# Where a nanobody meets an N-acetyltransferase domain: a guided reading

The target is an N-acetyltransferase domain-containing protein from Eubacteriales.

Target sequence, numbered from its first residue: MSPLRFFTAEDPDMVWVRAIRRQVFVQDLGVPEQQEFDAADLPGADTVYALLAAEGCPLGTGRLQGAAENYKIGRIAFLPAARGQGSGRRLVTALVRRAAEQGAHRVPVDARLEAVGFYEKLGFVPCGQPFVQRGMRHLPMELTGAALRRLLGENDHDEEEK

Starting nanobody, numbered sequentially in the same way: QVQLQESGGGLVQAGGSLRLSCAASEHTFSSYVMGWFRQAPGKEREFVAAISAKGNLTYYADSVKGRFTISRDNAKRTQYLQMSSLKPEDTAVYYCAARDFRSFSYYSEPLYYWGQGTQVTVSS

Co-folded model of the target and the binder:
Amino acid sequence: MSPLRFFTAEDPDMVWVRAIRRQVFVQDLGVPEQQEFDAADLPGADTVYALLAAEGCPLGTGRLQGAAENYKIGRIAFLPAARGQGSGRRLVTALVRRAAEQGAHRVPVDARLEAVGFYEKLGFVPCGQPFVQRGMRHLPMELTGAALRRLLGENDHDEEEK
Amino acid sequence: QVQLQESGGGLVQAGGSLRLSCAASEHTFSSYVMGWFRQAPGKEREFVAAISAKGNLTYYADSVKGRFTISRDNAKRTQYLQMSSLKPEDTAVYYCAARDFRSFSYYSEPLYYWGQGTQVTVSS
Repeated sequence: MSPLRFFTAEDPDMVWVRAIRRQVFVQDLGVPEQQEFDAADLPGADTVYALLAAEGCPLGTGRLQGAAENYKIGRIAFLPAARGQGSGRRLVTALVRRAAEQGAHRVPVDARLEAVGFYEKLGFVPCGQPFVQRGMRHLPMELTGAALRRLLGENDHDEEEK
Repeated sequence: QVQLQESGGGLVQAGGSLRLSCAASEHTFSSYVMGWFRQAPGKEREFVAAISAKGNLTYYADSVKGRFTISRDNAKRTQYLQMSSLKPEDTAVYYCAARDFRSFSYYSEPLYYWGQGTQVTVSS
């Protein structure tokens, strides 16, 4: 199982978060450097980062921004070597679990349109209108209720409908 | 426990070049991600460059991009920082760092090994 670690912006492992996001968003997807890193990445923000590594290499990252009722997932990025191995599901599940441990009953994400299917398979559903951020189209999505409990591995046989 | 020893620091004029070396005591060097950090007087330690265990991914601080090149030789258990077009702002103690990603726990402190540092002084 690939190691996964949580930390805040002051942690020395932030260099790897920056390296992966720069490679994926700035270099590969063309996001301007000054738009990729924002106020949530400054010291003192309530942001928690996850770093996934395998075989001696940092390979993927994501962040969790905490606010009263909105523990938002963002900046999910994987180097090519990590893609297609379930790493995305593992990373997002870990972020959702962290949010739930902090009391969240709802976990939103602004999914790039190309990633909507991935989030749907995890139980996220659309919750707003598409918009553009960092030059890319996004769809607001959220995970809540029975789908949230199912993703975290809770054995919940009570069906919660719409 | 890995021990790291930097060498190659010194005094150089602006525009000049230096090559830093960092030798590791452990045969498991090829499993570590290696890097360089620096600390100028009165400032916090800052990231300079990093290289993956296989050497196929490098990353540089914006302030040194295009001027510094990190590399490694796993057979010699050594990493290198080639510094070119040096500026007075590059003056600092340079620290070799190793990070073992083979296993780390969800809750563990980051496991970094640090060298003792080597002084680089760039005169104008």

The structures and binding effects described here are all computed predictions; none has been measured in a laboratory.

## CDR2 beside the target's W16 helix

Y59 lies in CDR2 of the nanobody, where its ring packs against the target's helix residue A19. The first substitution, Y59F, removes only the hydroxyl group. State how it alters the predicted interaction between the binder and the target.

The interaction is enhanced, and by a large margin in the prediction, so Y59F joins the parent. F59 still rests on A19 and now also reaches L79 on the target. Elsewhere, the binder's D62 packs on R22, K65 hydrogen-bonds to Q27, and Y112 hydrogen-bonds to the backbone of P12. A likely reason is that a fully nonpolar ring is better suited to these nonpolar neighbors, though the other new contacts may contribute.

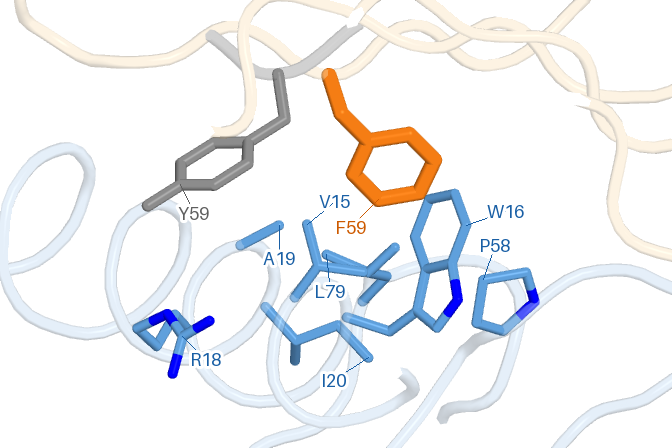
Close-up of Y59F, with the old side chain in gray, the new one in orange and target residues including A19 and L79 in blue. Only one of the repeated predictions is pictured each time, with dashes for its possible hydrogen bonds; the text counts only contacts that most of the models share.

The parent now has F59 against A19 and L79. The next round replaces that ring with a negatively charged side chain, F59E. Might this variant be expected to bind the target more poorly?

Yes, poorer binding is predicted, and the parent stays as it was. The modelled pose shifts. E59 forms salt bridges with the target's R18 and R22 and touches V15, R18 and A19, but L79 is lost. The binder's L57 also leaves C57, and D62 gives up its contacts with R22, while S52 and A53 pick up new ones with W16 and G56. The new salt bridges apparently do not make up for putting a charge where a nonpolar ring had been.

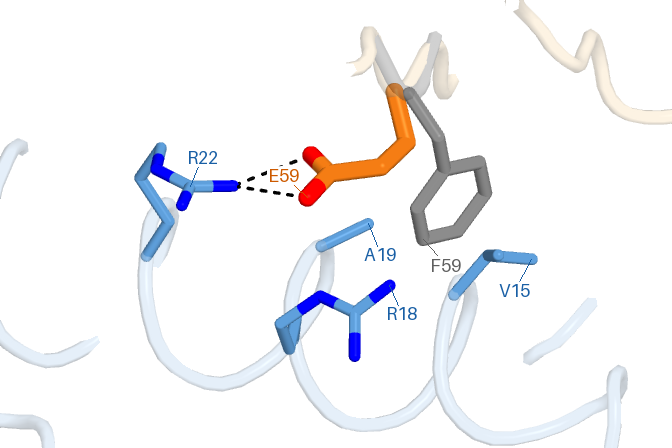
Close-up of F59E, with the old binder laid onto the new pose and target residues V15, R18, A19 and R22 drawn.

## CDR3 across the target's strands

F101, in CDR3, packs against four target residues: W16, A53, G56 and P58. The substitution F101L keeps the side chain nonpolar but makes it smaller and removes the ring. If it were adopted, would it be worth keeping for binding purposes?

No, predicted binding declines sharply with it, and F101 remains in the parent. L101 still packs on A53, G56 and P58 but no longer reaches W16. Away from the site, D62 loses its salt bridge with R22. The likeliest explanation is that leucine is too small to cover everything the phenylalanine ring covers.

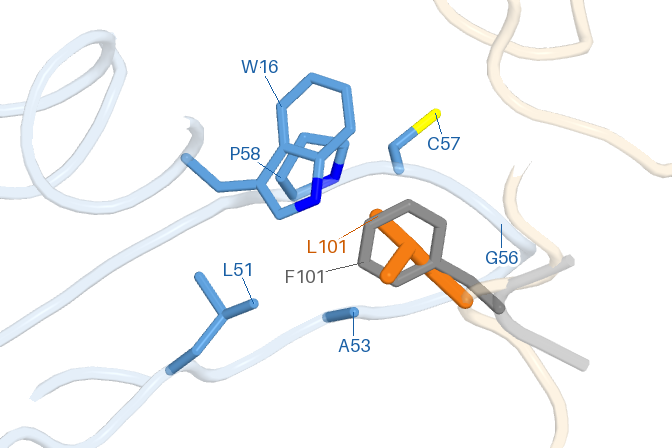
Close-up of F101L, with target residues including W16, A53, G56 and P58 drawn.

Further along CDR3, Y106 runs beside a target strand. Its backbone exchanges hydrogen bonds with the backbones of L4 and F6, and its side chain packs on both residues. Explain what Y106T does to the binding of the binder.

It leaves predicted binding about where it was, so the parent is unchanged. The smaller T106 loses the packing and the backbone pairing, but its side chain makes a hydrogen bond to the backbone of L4. That polar contact may offset part of what is lost.

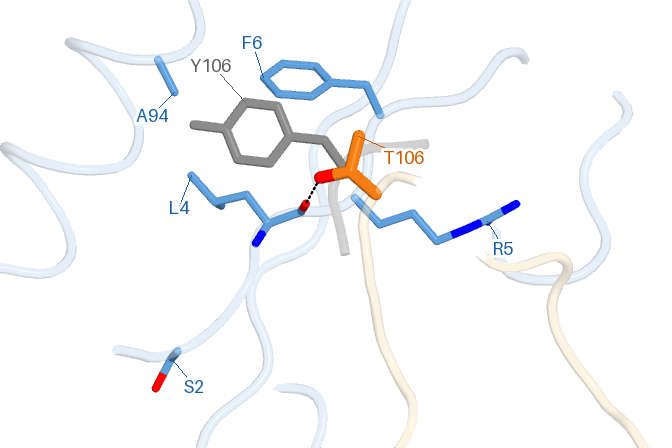
Close-up of Y106T, with target residues including L4, R5 and F6 drawn.

F104 sits in the same loop, packed against the target's P3, L4, R5, L51 and A53. The substitution F104M exchanges an aromatic side chain for a flexible, unbranched one that is also nonpolar. Please excuse the basic question, but what does it do to affinity for the target?

It raises it, according to the prediction, and F104M is carried forward. M104 holds on to P3, L4, R5 and L51 but gives up A53. One contact fewer does not explain a gain. All that can be said is that methionine keeps the nonpolar character this patch seems to accept.

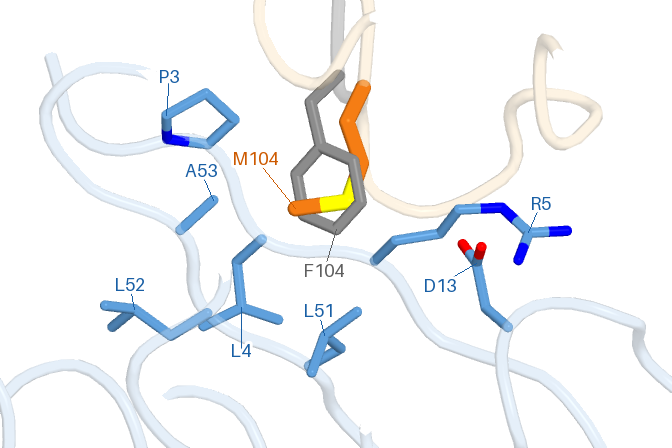
Close-up of F104M, with target residues including P3, L4, R5 and L51 drawn.

## CDR2 beside the E55–C57 segment

K54 is a CDR2 residue whose positive charge forms a salt bridge with the target's E55. The substitution K54E reverses that charge. State how it alters the interaction between the binder and the target.

The predicted interaction is essentially unaltered, and K54 stays in the parent. E54 has no lasting contact with the target, as expected when two negative charges face each other. Elsewhere, the binder's R102 now packs on G56. The salt bridge to E55 probably contributes little to the predicted binding.

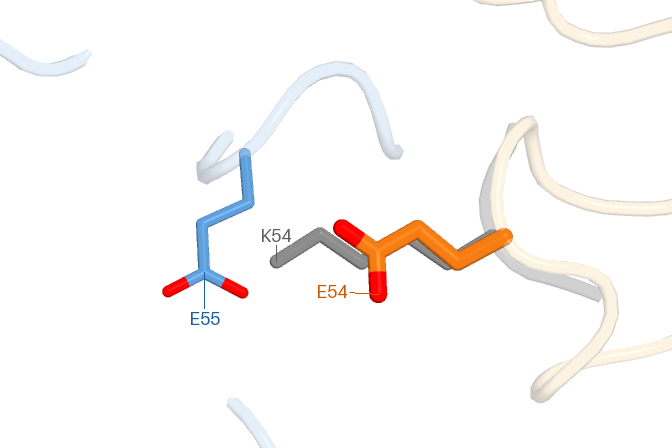
Close-up of K54E, with the target's E55 drawn.

F59E now returns, this time on a parent that also carries M104. Here F59 packs on the target's W16, C57 and L79. Might the F59E variant be expected to bind more poorly in this setting?

Yes, and much more poorly in the prediction, so F59 is retained. E59 forms a salt bridge with R22 and touches V15 and A19, but all three of the ring's contacts disappear. S52 and L57 of the binder both leave C57, and K54 loses its salt bridge with E55, although S52 gains W16 and A53 gains G56. As before, one favorable charge pair seems a poor exchange for a nonpolar ring.

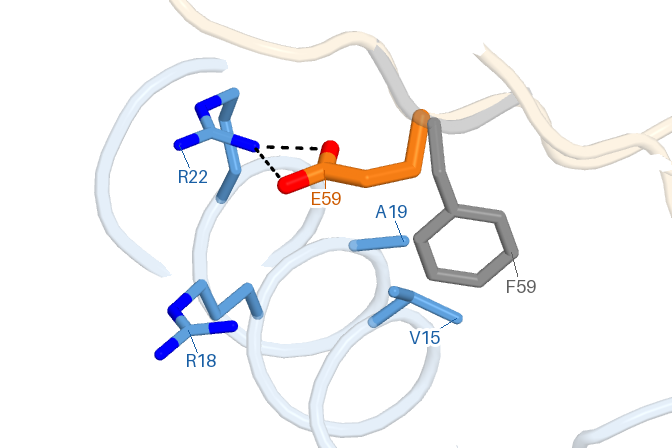
Close-up of F59E on the newer parent, with the old binder laid onto the new pose and target residues V15, R18, A19 and R22 drawn.

A53 sits in CDR2 near the target's loop residue G56, but in the parent it has no lasting contact with the target. The substitution A53P puts a larger nonpolar side chain there. If it were adopted, would it be worth keeping for binding purposes?

Yes, predicted binding improves with it, and A53P enters the parent. P53 now packs on G56, and in CDR3 the binder's Y106 also comes to rest on the target's E159. The extra nonpolar surface of proline may account for the new contact at G56.

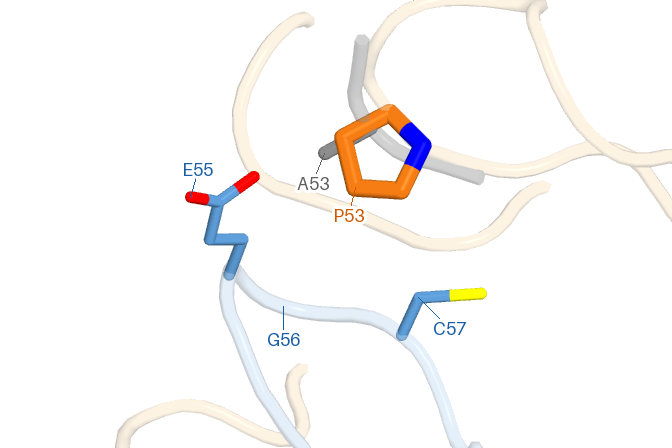
Close-up of A53P, with target residues E55, G56 and C57 drawn.

## CDR3 position 101, facing W16 and P58

F101 again packs on the target's W16, A53, G56 and P58, now in a parent carrying F59, M104 and P53. The substitution F101R brings in a long, positively charged side chain. Explain what it does to the binding of the binder.

It impairs predicted binding severely, and the parent keeps F101. The pose shifts, leaving R101 with no more than a glancing contact at G56. P53 loses G56, K54 loses its salt bridge with E55, and M104 trades P3 for P58. F47 and L57 gain contacts with A19 and L59. A charged side chain is probably a poor match for a largely nonpolar patch.

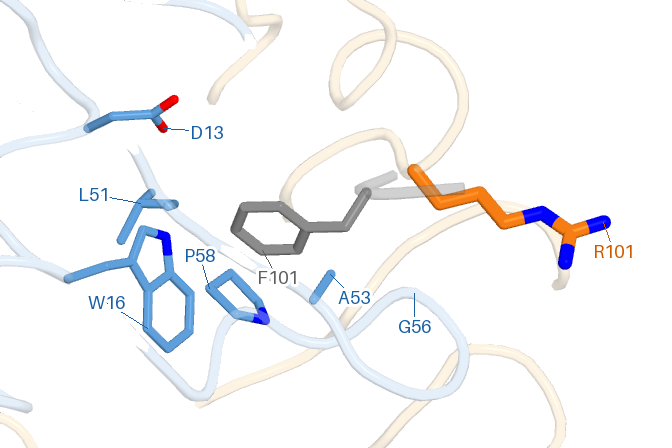
Close-up of F101R, with target residues including W16, A53, G56 and P58 drawn.

The same phenylalanine, with the same four target neighbors, is next replaced by a larger aromatic residue, F101W. Please excuse the basic question, but what does this do to affinity for the target?

It reduces it, by a large margin in the prediction, and F101 stays. Yet W101 keeps all four contacts and adds D13 and L51. The only listed loss is one backbone hydrogen bond between the binder's Y106 and the target's L4. The contacts therefore do not explain the result. Tryptophan's extra bulk may fit poorly here, but that is only a guess.

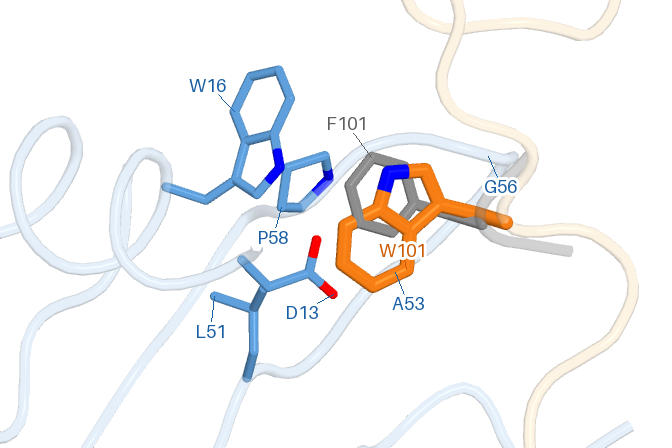
Close-up of F101W, with target residues including D13, W16, L51 and P58 drawn.

F101Y is a subtler change at this position: the ring stays and gains a hydroxyl group. The parent's F101 still packs on W16, A53, G56 and P58. State how the substitution alters the interaction between the binder and the target.

The predicted interaction is greatly diminished, so F101 is kept once more. Y101 hydrogen-bonds to the target's D13 and W16 and packs on D13, W16 and P58, but A53 and G56 are lost. F47 leaves W16, F59 leaves C57, and Y106 leaves E159. M104 gains L52, while the binder's E109 ends up near D11, which carries the same charge. The added polar group probably draws the ring away from its nonpolar contacts.

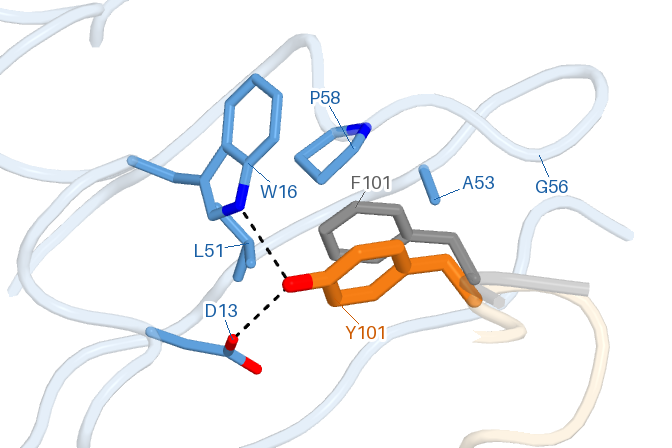
Close-up of F101Y, with target residues including D13, W16, A53, G56 and P58 drawn.

## Along the rim of the interface

E109 is a CDR3 residue that only grazes the target's R5. The substitution E109Y replaces its negative charge with an aromatic ring. Might this variant be expected to bind the target more poorly?

No; predicted binding is about the same, and the parent does not change. Y109 also does little more than graze R5, while the binder's Y106 stops packing on E159. A side chain with so little contact has little to lose, which probably explains the flat result.

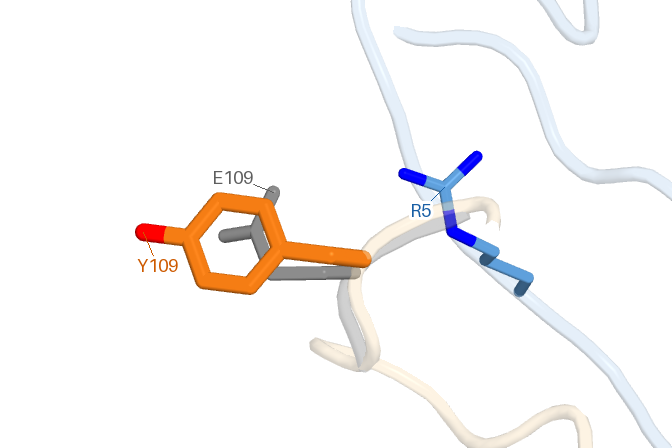
Close-up of E109Y, with the target's R5 drawn.

In the current parent, Y106 pairs through its backbone with L4 and F6, packs on L4, F6 and E159, and hydrogen-bonds to E159. The substitution Y106E places a negative charge near that glutamate. If it were adopted, would it be worth keeping for binding purposes?

Not especially; predicted binding barely changes, and Y106 remains. E106 keeps the backbone pairing and the packing on L4 and F6 but loses both contacts with E159. Its neighbor Y107 now packs on F6. The preserved contacts with the strand may be what keeps the prediction level.

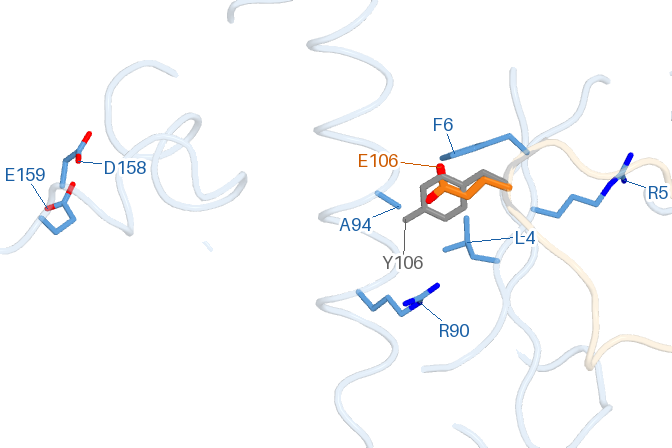
Close-up of Y106E, with target residues including L4, F6 and E159 drawn.

S52 is a small CDR2 residue that packs on the target's C57. The substitution S52R makes the side chain much larger and gives it a positive charge, with E55 nearby. Explain what it does to the binding of the binder.

It impairs predicted binding, and S52 stays in the parent. This happens even though R52 keeps its contact with C57 and adds a salt bridge with E55. The listed contacts do not account for the decline. A long, charged side chain may simply be costly to fit in here.

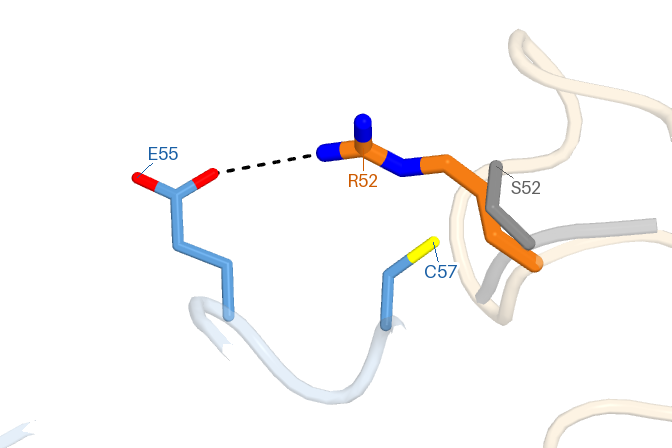
Close-up of S52R, with target residues E55 and C57 drawn.

P110, near the end of CDR3, packs on the target's R5 and P12. The substitution P110S swaps this nonpolar residue for a small polar one. Please excuse the basic question, but what does it do to affinity for the target?

It leaves it more or less alone in the prediction, and P110 is retained. S110 gives up both packing contacts and hydrogen-bonds to D11 instead. The binder's Y112 loses its hydrogen bond to the backbone of P12. The new polar contact may roughly balance the losses.

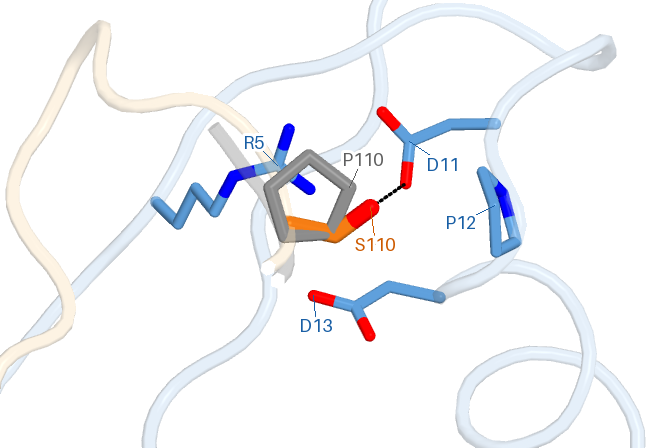
Close-up of P110S, with target residues R5, D11, P12 and D13 drawn.

R99, at the start of CDR3, forms a salt bridge with the target's D13, although it also lies close to R5, which has the same charge. The substitution R99T removes the positive charge. State how it alters the interaction between the binder and the target.

The predicted interaction is greatly diminished, and the parent keeps R99. T99 has only a faint contact with W16. F47 also loses W16, while M104 and Y106 no longer pack on L4. K65 gains a hydrogen bond and packing with Q27, and E109 packs on R5. Losing the charge pair with D13 is the most likely cause, and relief from R5 evidently does not compensate.

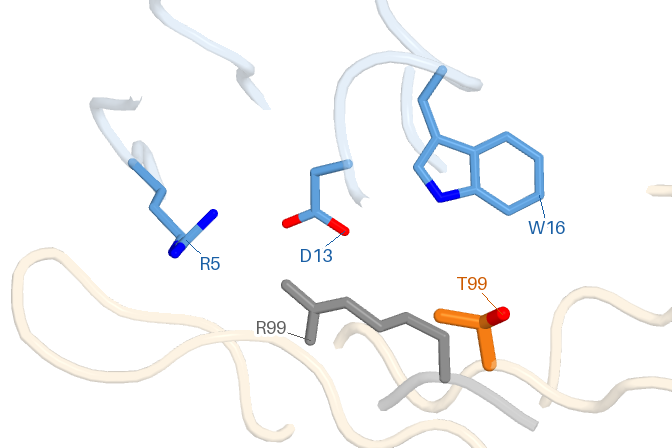
Close-up of R99T, with target residues R5, D13 and W16 drawn.

Y106 comes up again, with its backbone pairing to L4 and F6, its packing on L4, F6 and E159, and its hydrogen bond to E159. The substitution is Y106H, a smaller and more polar ring. Might this variant be expected to bind more poorly?

Yes, poorer binding is predicted, so Y106 stays. H106 keeps no lasting contact with the target. The damage extends along the loop: the backbone of S108 loses its hydrogen bond to R5, and P110 no longer packs on P12. Threonine and glutamate each kept some hold on the strand at this position, and the loss of that hold probably matters here.

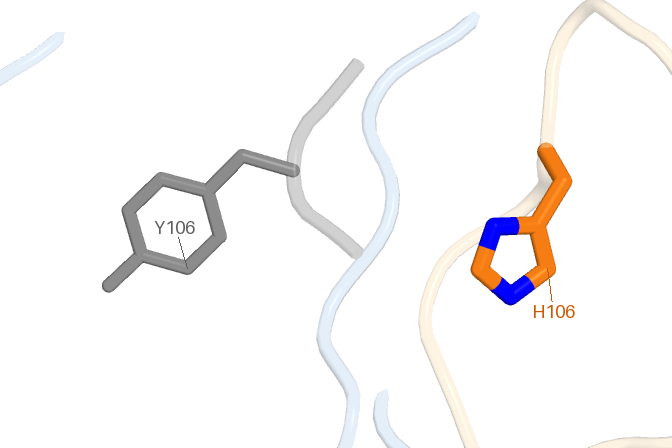
Close-up of Y106H, with the old binder laid onto the new pose; no target residue is close enough to be drawn.

K54 and its salt bridge with the target's E55 return in K54R, which preserves the positive charge on a different side chain. If it were adopted, would it be worth keeping for binding purposes?

Not especially; predicted binding barely changes, and K54 stays in the parent. R54 makes only slight contact with E55, so the salt bridge is effectively gone. As with K54E, losing it costs little, which again suggests that this charge pair is a minor part of the interface.

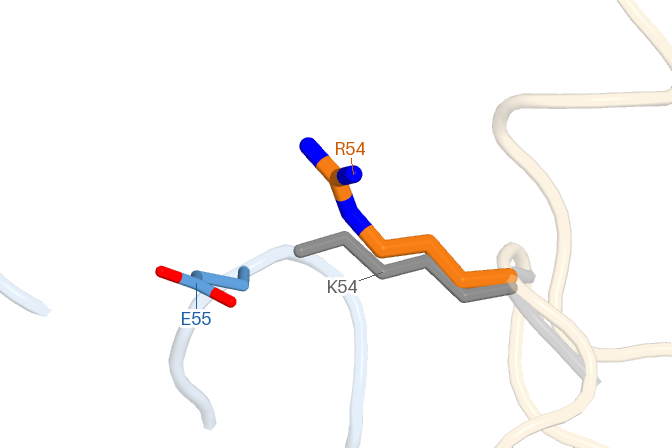
Close-up of K54R, with the target's E55 drawn.

## The best design overall

The best design is the last parent, which carries Y59F/A53P/F104M. It is predicted to bind far better than the starting nanobody, though whether it binds in reality is unknown.

Sequence of the best design: QVQLQESGGGLVQAGGSLRLSCAASEHTFSSYVMGWFRQAPGKEREFVAAISPKGNLTFYADSVKGRFTISRDNAKRTQYLQMSSLKPEDTAVYYCAARDFRSMSYYSEPLYYWGQGTQVTVSS

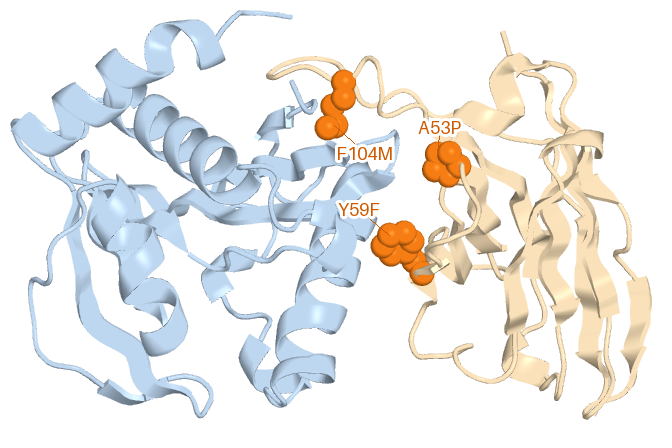
The whole final complex, with the target in pale blue, the binder in pale orange and the side chains that differ from the start shown as orange spheres.

## What this target wants from a binder

The predictions favor a nonpolar center. At position 101, facing W16, A53, G56 and P58, they favor phenylalanine specifically: leucine, arginine, tryptophan and tyrosine all fare far worse. Neither a similar ring nor a longer list of contacts is enough.

Position 59 also favors a nonpolar ring, near W16, A19, C57 and L79. Phenylalanine is preferred to tyrosine, and glutamate loses on two different parents despite its salt bridge with R22. Position 104 favors a nonpolar side chain against P3, L4, R5 and L51, with methionine ahead of phenylalanine for reasons the contacts do not show. At position 53, proline beside G56 looks better than alanine, on the evidence of a single substitution.

Charge appears to matter most at position 99, where arginine pairs with D13. Only threonine was tried in its place, so whether lysine would serve is open. At position 54, by contrast, the salt bridge with E55 seems dispensable.

Position 106 tolerates threonine and glutamate but not histidine, so some hold on the L4–F6 strand is worth preserving. Positions 109 and 110 each accept the one change tried. At position 52, small serine is preferred to arginine.

What to avoid, then, is putting charge into the nonpolar center, altering F101, removing the positive charge opposite D13, or counting a new salt bridge as a gain in itself.